Antibody changes at a mixed polar and aromatic site on a PPOX class enzyme

A surface that mixes charged loops with aromatic side chains poses a double problem: a binder must cover the rings while compensating polar groups for the water they lose. The target here, a PPOX class probable F420-dependent enzyme from Actinomycetes, presented such a site to an antibody Fv. All structures were modelled, so every binding effect is a prediction rather than a measurement.

Target sequence: MTADDRHLAFLAEHRWGVLATVKRDGRPQLSNVGYAYDPAQRLFRVSVTADRAKTRNLLADPRVTLHVSSPDFWSWVAVEGTAELTPVAADPHDATVDELVAYYRGVSGEHEDWDDYRRAMVADRRLVVRFAPTHTYGQLSG

Starting Fv: VH: QVQLVQSGAEVKKPGASVKVSCKAFGYFIQQGHMHWVRQAPGQGLEWVGWIDGLYGSTRYAQKFQGRVTMTRDTSISTAYMELSRLRSDDTAVYYCARVYDFQGELTASWGQGTMVTVSS VL: DIQMTQSPSSVSASVGDRVTIACQASQYISNELNWYQQRPGKAPQLLIYKASTLQSGVPSRFSGSGSGTDFTLTINSLQPEDFATYYCQQRYSSVRTFGGGTKLEIK

Modelled complex:
């Protein structure tokens, strides 16, 4: 089992991390995010709104890093990738909203009213940031 | 593990409002939905509504529509239910319950209940 | 709203007995039915979800069955701690509803 395989296995068992994007001046912007990782596709997904700084940063510079720590702090993994952004949700049944449904399932499970969720995604102007892992590093204890 | 701790008992007059809090421990309130259920003395369970912990959307039972407001504050991991224009038949124990349906497994965790007494 | 009808409203039984509680929905709810147990003075606890799946930690003497509109909770070999009130609840509609409850009393 490769070091990358162990890092990705760790990431598959977590749902919360710190997303770093690159500001115009080169300084990282950090924010707490929920993420969904699909091991079969090797694809990370994060839900964002069109008007957030992280979204604007990714439009200008698509490099992304996600850092995830265990609750006890002693295990952690960082994963790097190049972001692709879906179109902004425009219709409750468009492909972006389908992907937002998949994201929500990965982070929070089943929604108690999916039709209401789909309409909210359009109203909030939500979209999905996707990235495939290009490099991982970290420390796994135990 | 998951624990829900509710605010203390309330005594109110008809026409007043009450706001019951439910503080979550052992998980992030963003994970799943918070339901509110009441039980009048000697009666069965009555569903009041739910709030989505992640986005804050709500759904209420028809009989409470227009009188109930559910909110949550993720910064302090607390959900709230406010019931206005109280009547004597609103006297009940009010429970919060976390409902979490993840990867085919449903869990439900309940608060200890808050007695709300409405009397003239 | 979807109406949930439980029967019987109460039942008296002895330790070791087998008890069956019925729940009927006013319309199709697939398998989206939960069973809750409430002991006197306590908050309810989830026993069964999706009609037949036992919640973790629930003894195997509890079982659930049914689909569509007709559902059953069965308790095999009753124990002293099983004397409680049982509620069904549908979660097919985003507006949830409970049955009226079935009180299980010691004979």
């Amino acid at each position: 089992m490769t070091a990358d395989d162990r890092h990705l296995a760790f990431l598959a068992e977590h749902r919360w991390g710190v997303l770093a994007t690159v500001k115009r001046d080169g300084r990282p912007q950090l924010s707490n995010v929920g993420y969904a990782y699909d091991p079969a596709q090797r694809l990370f997904r994060v839900s964002v709104t069109a008007d957030r700084a992280k979204t604007r940063n990714l439009l200008a510079d698509p490099r992304v890093t996600l850092h995830v720590s265990s609750p006890d702090f002693w295990s952690w993994v960082a994963v790097e990738g190049t972001a692709e952004l879906t179109p902004v949700a425009a219709d409750p049944h468009d492909a972006t909203v389908d992907e937002l449904v998949a994201y929500y399932r990965g982070v929070s499970g089943e929604h108690e009213d999916w039709d209401d969720y789909r309409r909210a995604m359009v109203a909030d102007r939500r979209l999905v940031v996707r990235f495939a892992p290009t490099h991982t590093y970290g420390q796994l204890s135990g | 593990q998951v624990q829900l701790v509710q605010s203390g008992a309330e005594v109110k007059k008809p026409g007043a409002s009450v706001k019951v809090s439910c503080k979550a421990f052992g998980y992030f309130i963003q994970q799943g939905h918070m339901h509110w259920v009441r039980q009048a003395p000697g009666q069965g369970l009555e569903w009041v509504g739910w709030i989505d912990g992640l986005y804050g959307s709500t759904r209420y039972a028809q009989k409470f529509q227009g009188r109930v407001t559910m909110t949550r504050d993720t910064s302090i991991s607390t959900a709230y239910m406010e019931l206005s224009r109280l009547r004597s038949d609103d006297t009940a124990v009010y429970y919060c319950a976390r409902v979490y349906d993840f990867q085919g497994e449903l869990t439900a965790s309940w608060g200890q209940g808050t007695m709300v007494t409405v009397s003239s | 709203d979807i109406q949930m009808t439980q029967s019987p409203s109460s039942v008296s039984a002895s330790v070791g007995d087998r008890v069956t509680i019925a729940c009927q929905a006013s319309q199709y709810i697939s398998n989206e039915l939960n069973w809750y147990q409430q002991r006197p003075g306590k908050a309810p606890q989830l026993l069964i979800y999706k009609a037949s799946t036992l919640q973790s930690g629930v003894p195997s003497r509890f079982s659930g069955s049914g689909s569509g509109t007709d559902f059953t909770l069965t308790i095999n070999s009753l124990q002293p701690e099983d004397f409680a009130t049982y509620y069904c609840q549908q979660r097919y509609s985003s507006v949830r509803t409970f049955g009226g409850g079935t009180k299980l009393e010691i004979k």

The prefixes H: and L: mark the binder's heavy and light chains, each numbered sequentially, and unprefixed residues belong to the target. Each variant was compared with its parent, the best design up to that point.

1. For the variant combining H:L54I and L:S94E, predicted binding deteriorated sharply. In the parent, H:Leu54 in CDR-H2 rested against Tyr104, and L:Ser94 in CDR-L3 against Asp113. The variant could not be placed reliably on the target. Altered branching beside the ring or repulsion between carboxylates could have been responsible, but this pair did not separate them.

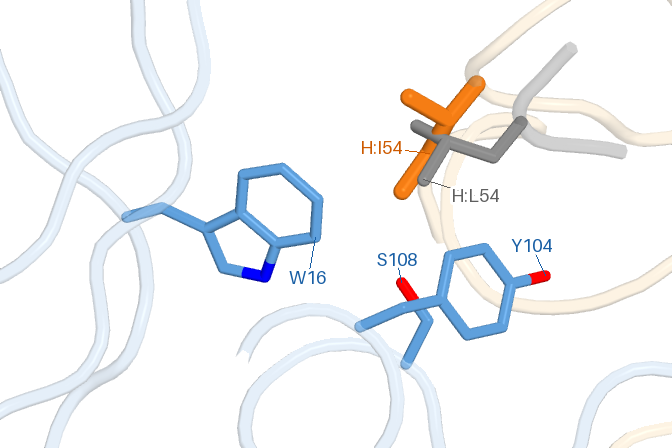
H:L54I near Trp16, Tyr104 and Ser108, with the old side chain gray, the new one orange and target residues blue. In every panel, a dashed line is a polar contact in that particular model; the discussion ignores those that don't recur across predictions.

2. For this binder, H:Y100I was predicted to hinder binding. H:Tyr100 in CDR-H3 had hydrogen-bonded to Arg15 and lain against Ser108. No dependable pose emerged with isoleucine, so its contacts were unknown, though a branched aliphatic group may have been a poor substitute for a flat ring.

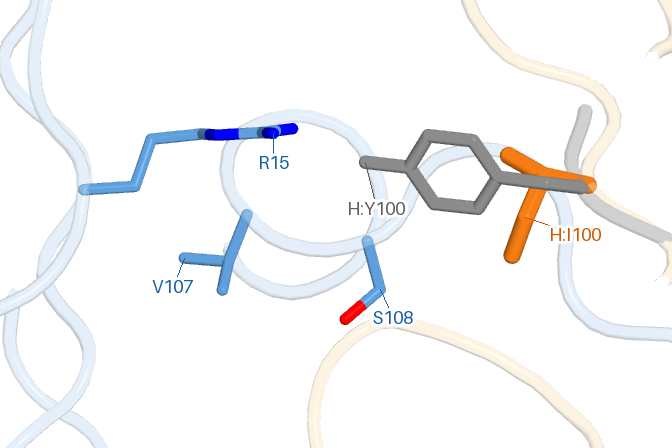
H:Y100I with target residues Arg15, Val107 and Ser108.

3. Computed affinity following H:D52M and L:R96E turned out far lower. H:Asp52 in CDR-H2 had hydrogen-bonded to Tyr104 and His111, while L:Arg96 in CDR-L3 formed a salt bridge with Glu112. Methionine is a weak hydrogen-bond partner, and glutamate would face a like charge. Either could explain the loss, but the variant's binding geometry remained uncertain.

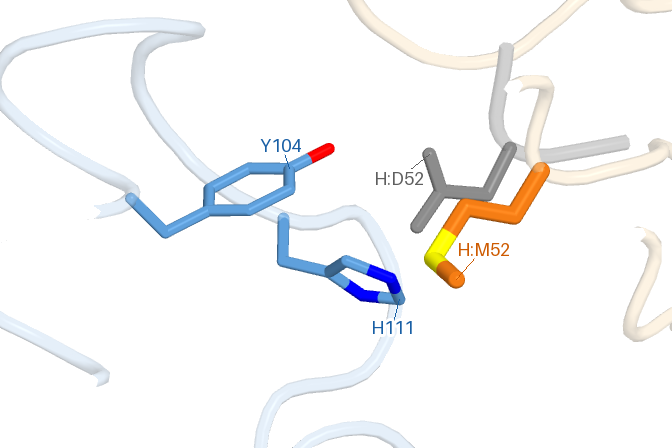
H:D52M overlaid on the parent's pose, beside target Tyr104 and His111.

4. With L:R91K in place, the binder roughly matched the parent in predicted binding. L:Arg91 in CDR-L3 had also formed a salt bridge with Glu112, which lysine only grazed. Keeping a positive charge nearby may have been enough. The starting design remained the parent.

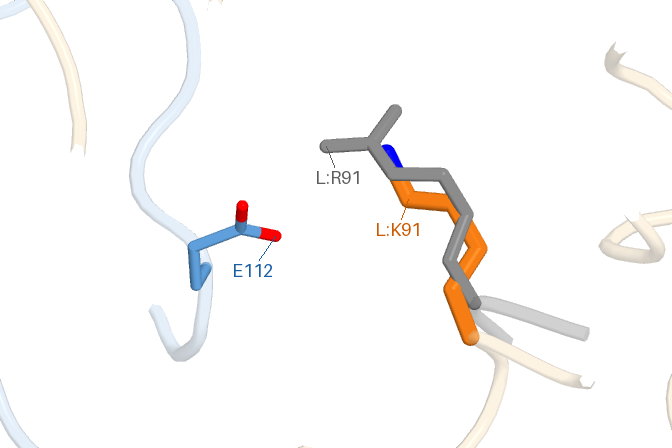
L:R91K beside target Glu112.

5. The H:Q31E variant showed greatly enhanced binding in the model. H:Gln31 in CDR-H1 had simply leaned on Trp16. Glutamate hydrogen-bonded to that residue and settled against Arg15 in a salt bridge, while H:Leu54 gained contact with Val107. A side chain of similar size but negative charge probably suited both the arginine's positive charge and the indole's NH group. This variant became the parent.

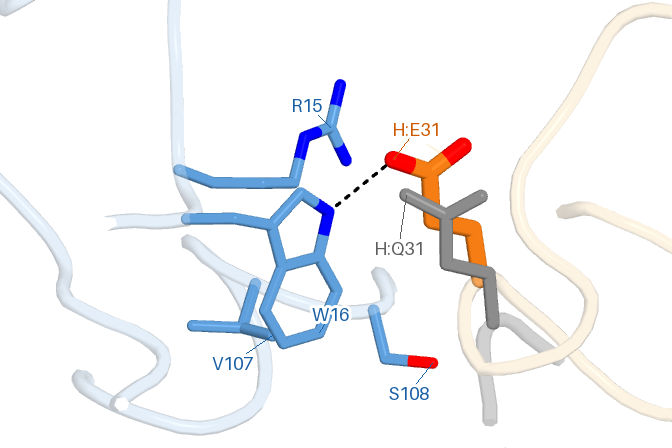
H:Q31E among target Arg15, Trp16, Val107 and Ser108.

6. Tried alone, H:L54I seemed to hurt predicted binding severely. Leucine in the current parent touched Trp16, Tyr104 and Val107, whereas isoleucine kept only Tyr104. The two are isomers, so shape was the likely cause: branching closer to the backbone apparently left isoleucine unable to span this hydrophobic patch.

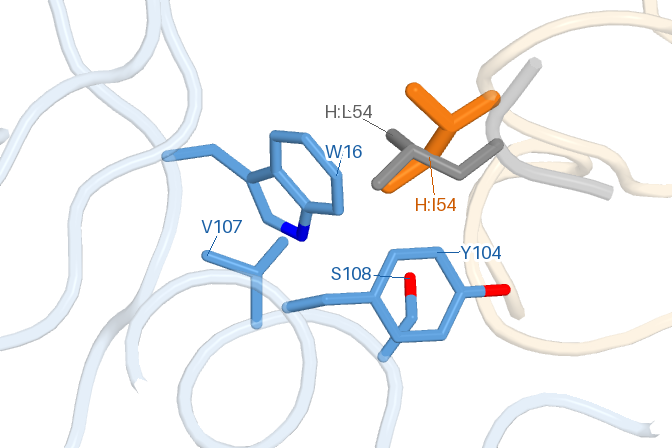
H:L54I with target Trp16, Tyr104, Val107 and Ser108.

7. For the variant carrying H:E31W and H:H33N, both in CDR-H1, modelled binding deteriorated greatly. H:Trp31 lay against Trp16, Gly34 and Val107 but gave up the Arg15 salt bridge and the Trp16 hydrogen bond. H:Asn33 still touched Glu112, without histidine's hydrogen bond to that backbone or its contact with His111. Elsewhere, H:Gln30 lost its hold on Trp16 and Ser108, and H:Trp50 on His111. A new hydrogen bond from H:Ser57 to Asp116 evidently did not compensate, and neither change could be blamed alone.

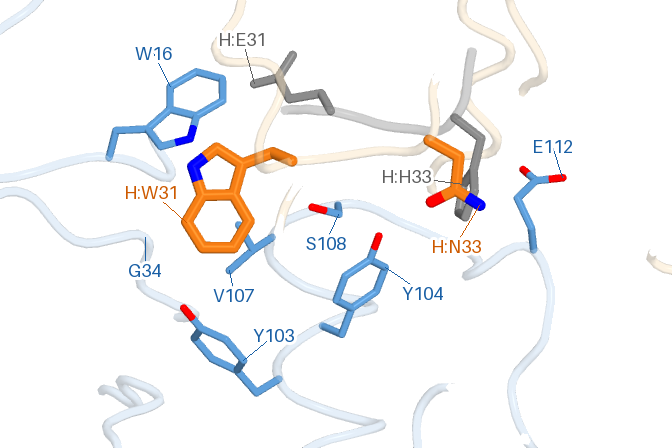
H:E31W and H:H33N amid target residues including Trp16, Gly34, Val107 and Glu112.

8. For this binder, L:R96K was predicted to help binding. Lysine, like arginine, lay against Glu112 and formed a salt bridge with it. H:His35 gained packing against Glu112, and H:Phe102 exchanged contact with Gly109 for Gly106. The smaller charged group may have let its neighbours fit more closely, although its own contacts did not explain the gain. The change was carried forward.

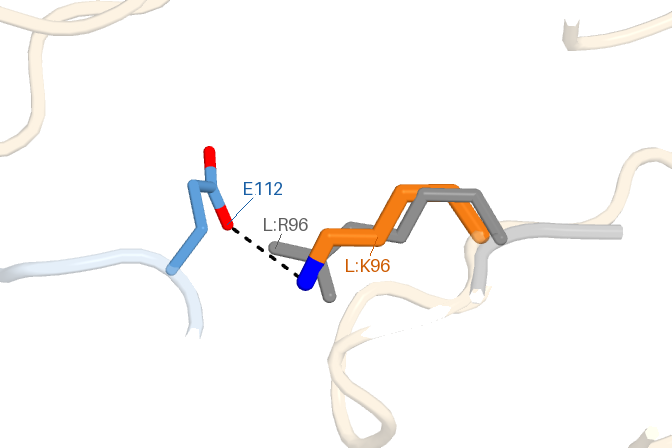
L:R96K beside target Glu112.

9. Predicted affinity following H:W50T turned out much lower. The broad indole of H:Trp50 in CDR-H2 had covered His111, Glu112 and Asp113, whereas threonine scarcely reached Glu112. Even this polar loop appeared to need a large surface to rest on.

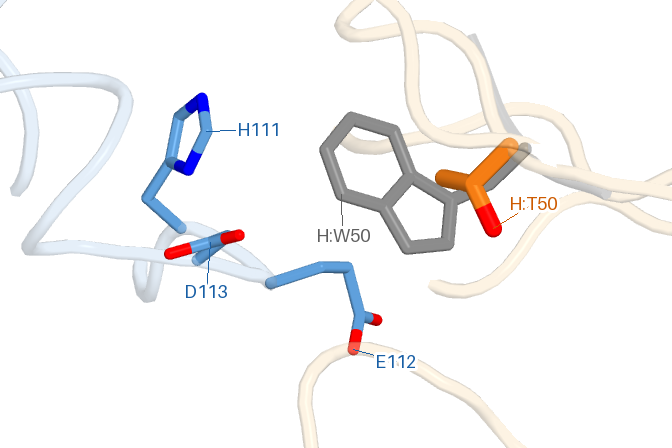
H:W50T facing target His111, Glu112 and Asp113.

10. With H:R59N in place, computed binding was about level with the parent's. H:Arg59 in CDR-H2 had formed a salt bridge with Asp113 but also sat near the positive Arg119, while asparagine made no lasting target contact. Lost attraction and relieved repulsion may have cancelled. Arginine was retained.

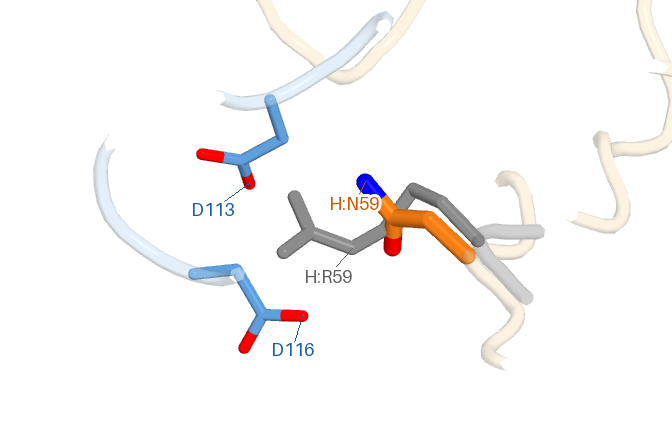
H:R59N near target Asp113 and Asp116.

11. The variant pairing H:Y100F with H:A108V, both in CDR-H3, showed enhanced predicted binding. H:Phe100 stayed against target Ser108 but lacked tyrosine's hydrogen bond to Arg15. Neither H:Ala108 nor H:Val108 touched the target consistently. These contacts did not explain the gain, and neither change could take sole credit. Together with the isoleucine result, however, this suggested that the ring mattered more than its hydroxyl. Both changes entered the parent.

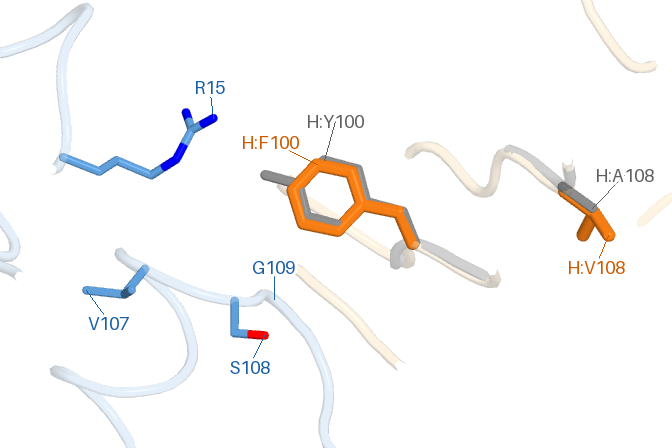
H:Y100F and H:A108V with target Arg15, Val107, Ser108 and Gly109.

12. H:Q30M seemed binding-neutral in the model. At this CDR-H1 position, both glutamine and methionine rested on Trp16 and hydrogen-bonded to Ser108 through the backbone. The side-chain amide therefore appeared dispensable, but the parent was kept.

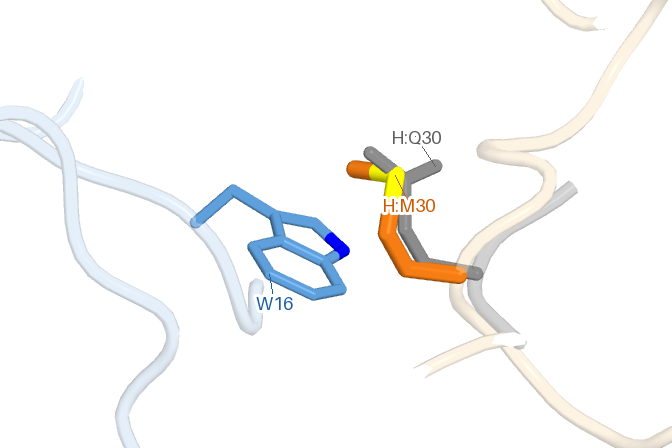
H:Q30M against target Trp16.

13. For the L:R91S variant, predicted binding deteriorated. Serine lost the Glu112 salt bridge and made no persistent target contact. H:His35 and L:Lys96 also ceased to pack against Glu112, although H:Phe102 regained Gly109. Since lysine had been tolerated here, a long, positive side chain probably helped organize the binder around that glutamate.

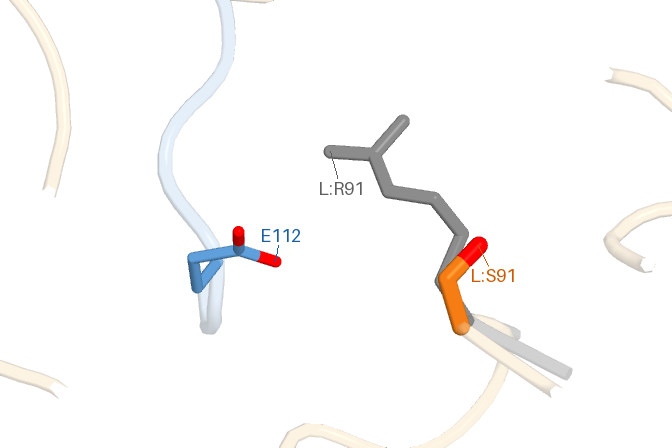
L:R91S beside target Glu112.

14. For this binder, H:V99K was computed to be roughly neutral. Valine and lysine at this CDR-H3 position each only brushed Glu112. The added charge formed no salt bridge, which may be why it brought no benefit, and the change was not kept.

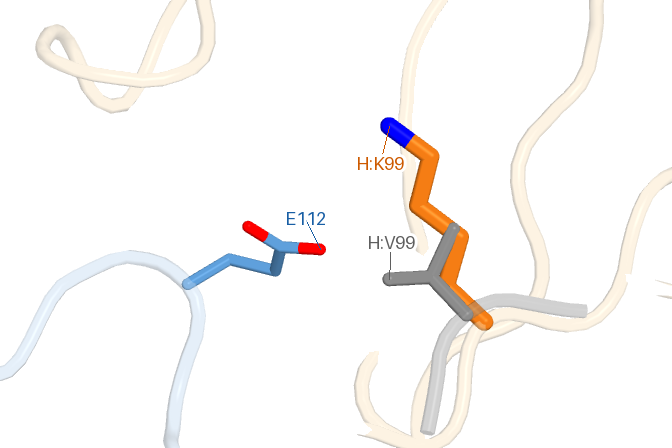
H:V99K near target Glu112.

15. Modelled affinity following H:F28N and H:Q30M turned out essentially unchanged. Both CDR-H1 positions still touched Trp16, although the backbone hydrogen bond to Ser108 was absent with H:Met30. This part of the loop seemed tolerant of different side chains, and the parent stood.

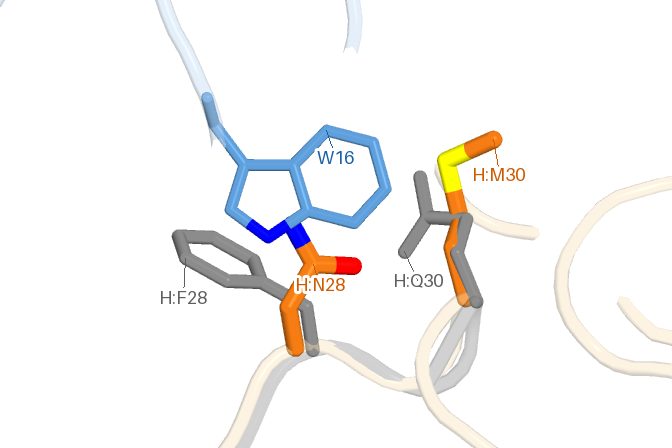
H:F28N and H:Q30M around target Trp16.

The best design overall was variant 11, carrying H:Q31E, H:Y100F, H:A108V and L:R96K. Its predicted binding was far better than that of the starting Fv, and its interface was modelled with confidence.

Final Fv: VH: QVQLVQSGAEVKKPGASVKVSCKAFGYFIQEGHMHWVRQAPGQGLEWVGWIDGLYGSTRYAQKFQGRVTMTRDTSISTAYMELSRLRSDDTAVYYCARVFDFQGELTVSWGQGTMVTVSS VL: DIQMTQSPSSVSASVGDRVTIACQASQYISNELNWYQQRPGKAPQLLIYKASTLQSGVPSRFSGSGSGTDFTLTINSLQPEDFATYYCQQRYSSVKTFGGGTKLEIK

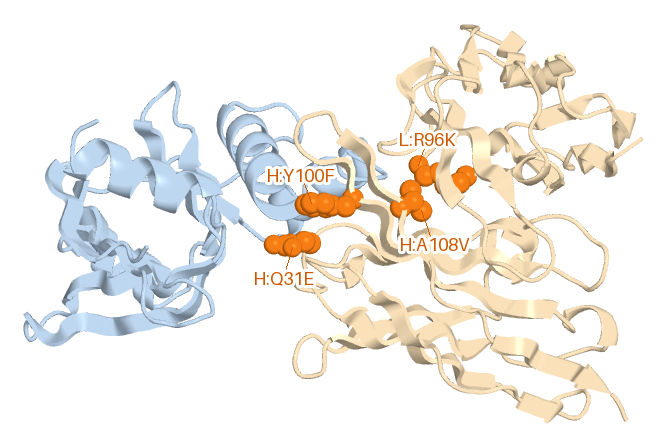
The whole final complex, with the target pale blue, the binder pale orange and side chains that differ from the start as orange spheres.

The predictions favored complementary charges in specific places: H:Glu31 facing Arg15 and Trp16, and positive side chains at L:91 and L:96 around Glu112, with lysine preferred at L:96. They also favored particular shapes, namely the broad H:Trp50 across His111 to Asp113, H:Leu54 among Trp16, Tyr104 and Val107, and an aromatic ring at H:100 against Ser108. The hydrogen-bonding H:His33 and H:Asp52 looked worth preserving, though each was changed only alongside another residue. H:28, H:30, H:59 and H:99 tolerated the replacements tried. The models argued against small residues at H:50 or L:91, isoleucine at H:54 or H:100 and, less certainly, a bulky aromatic at H:31 or acidic side chains facing Glu112 and Asp113.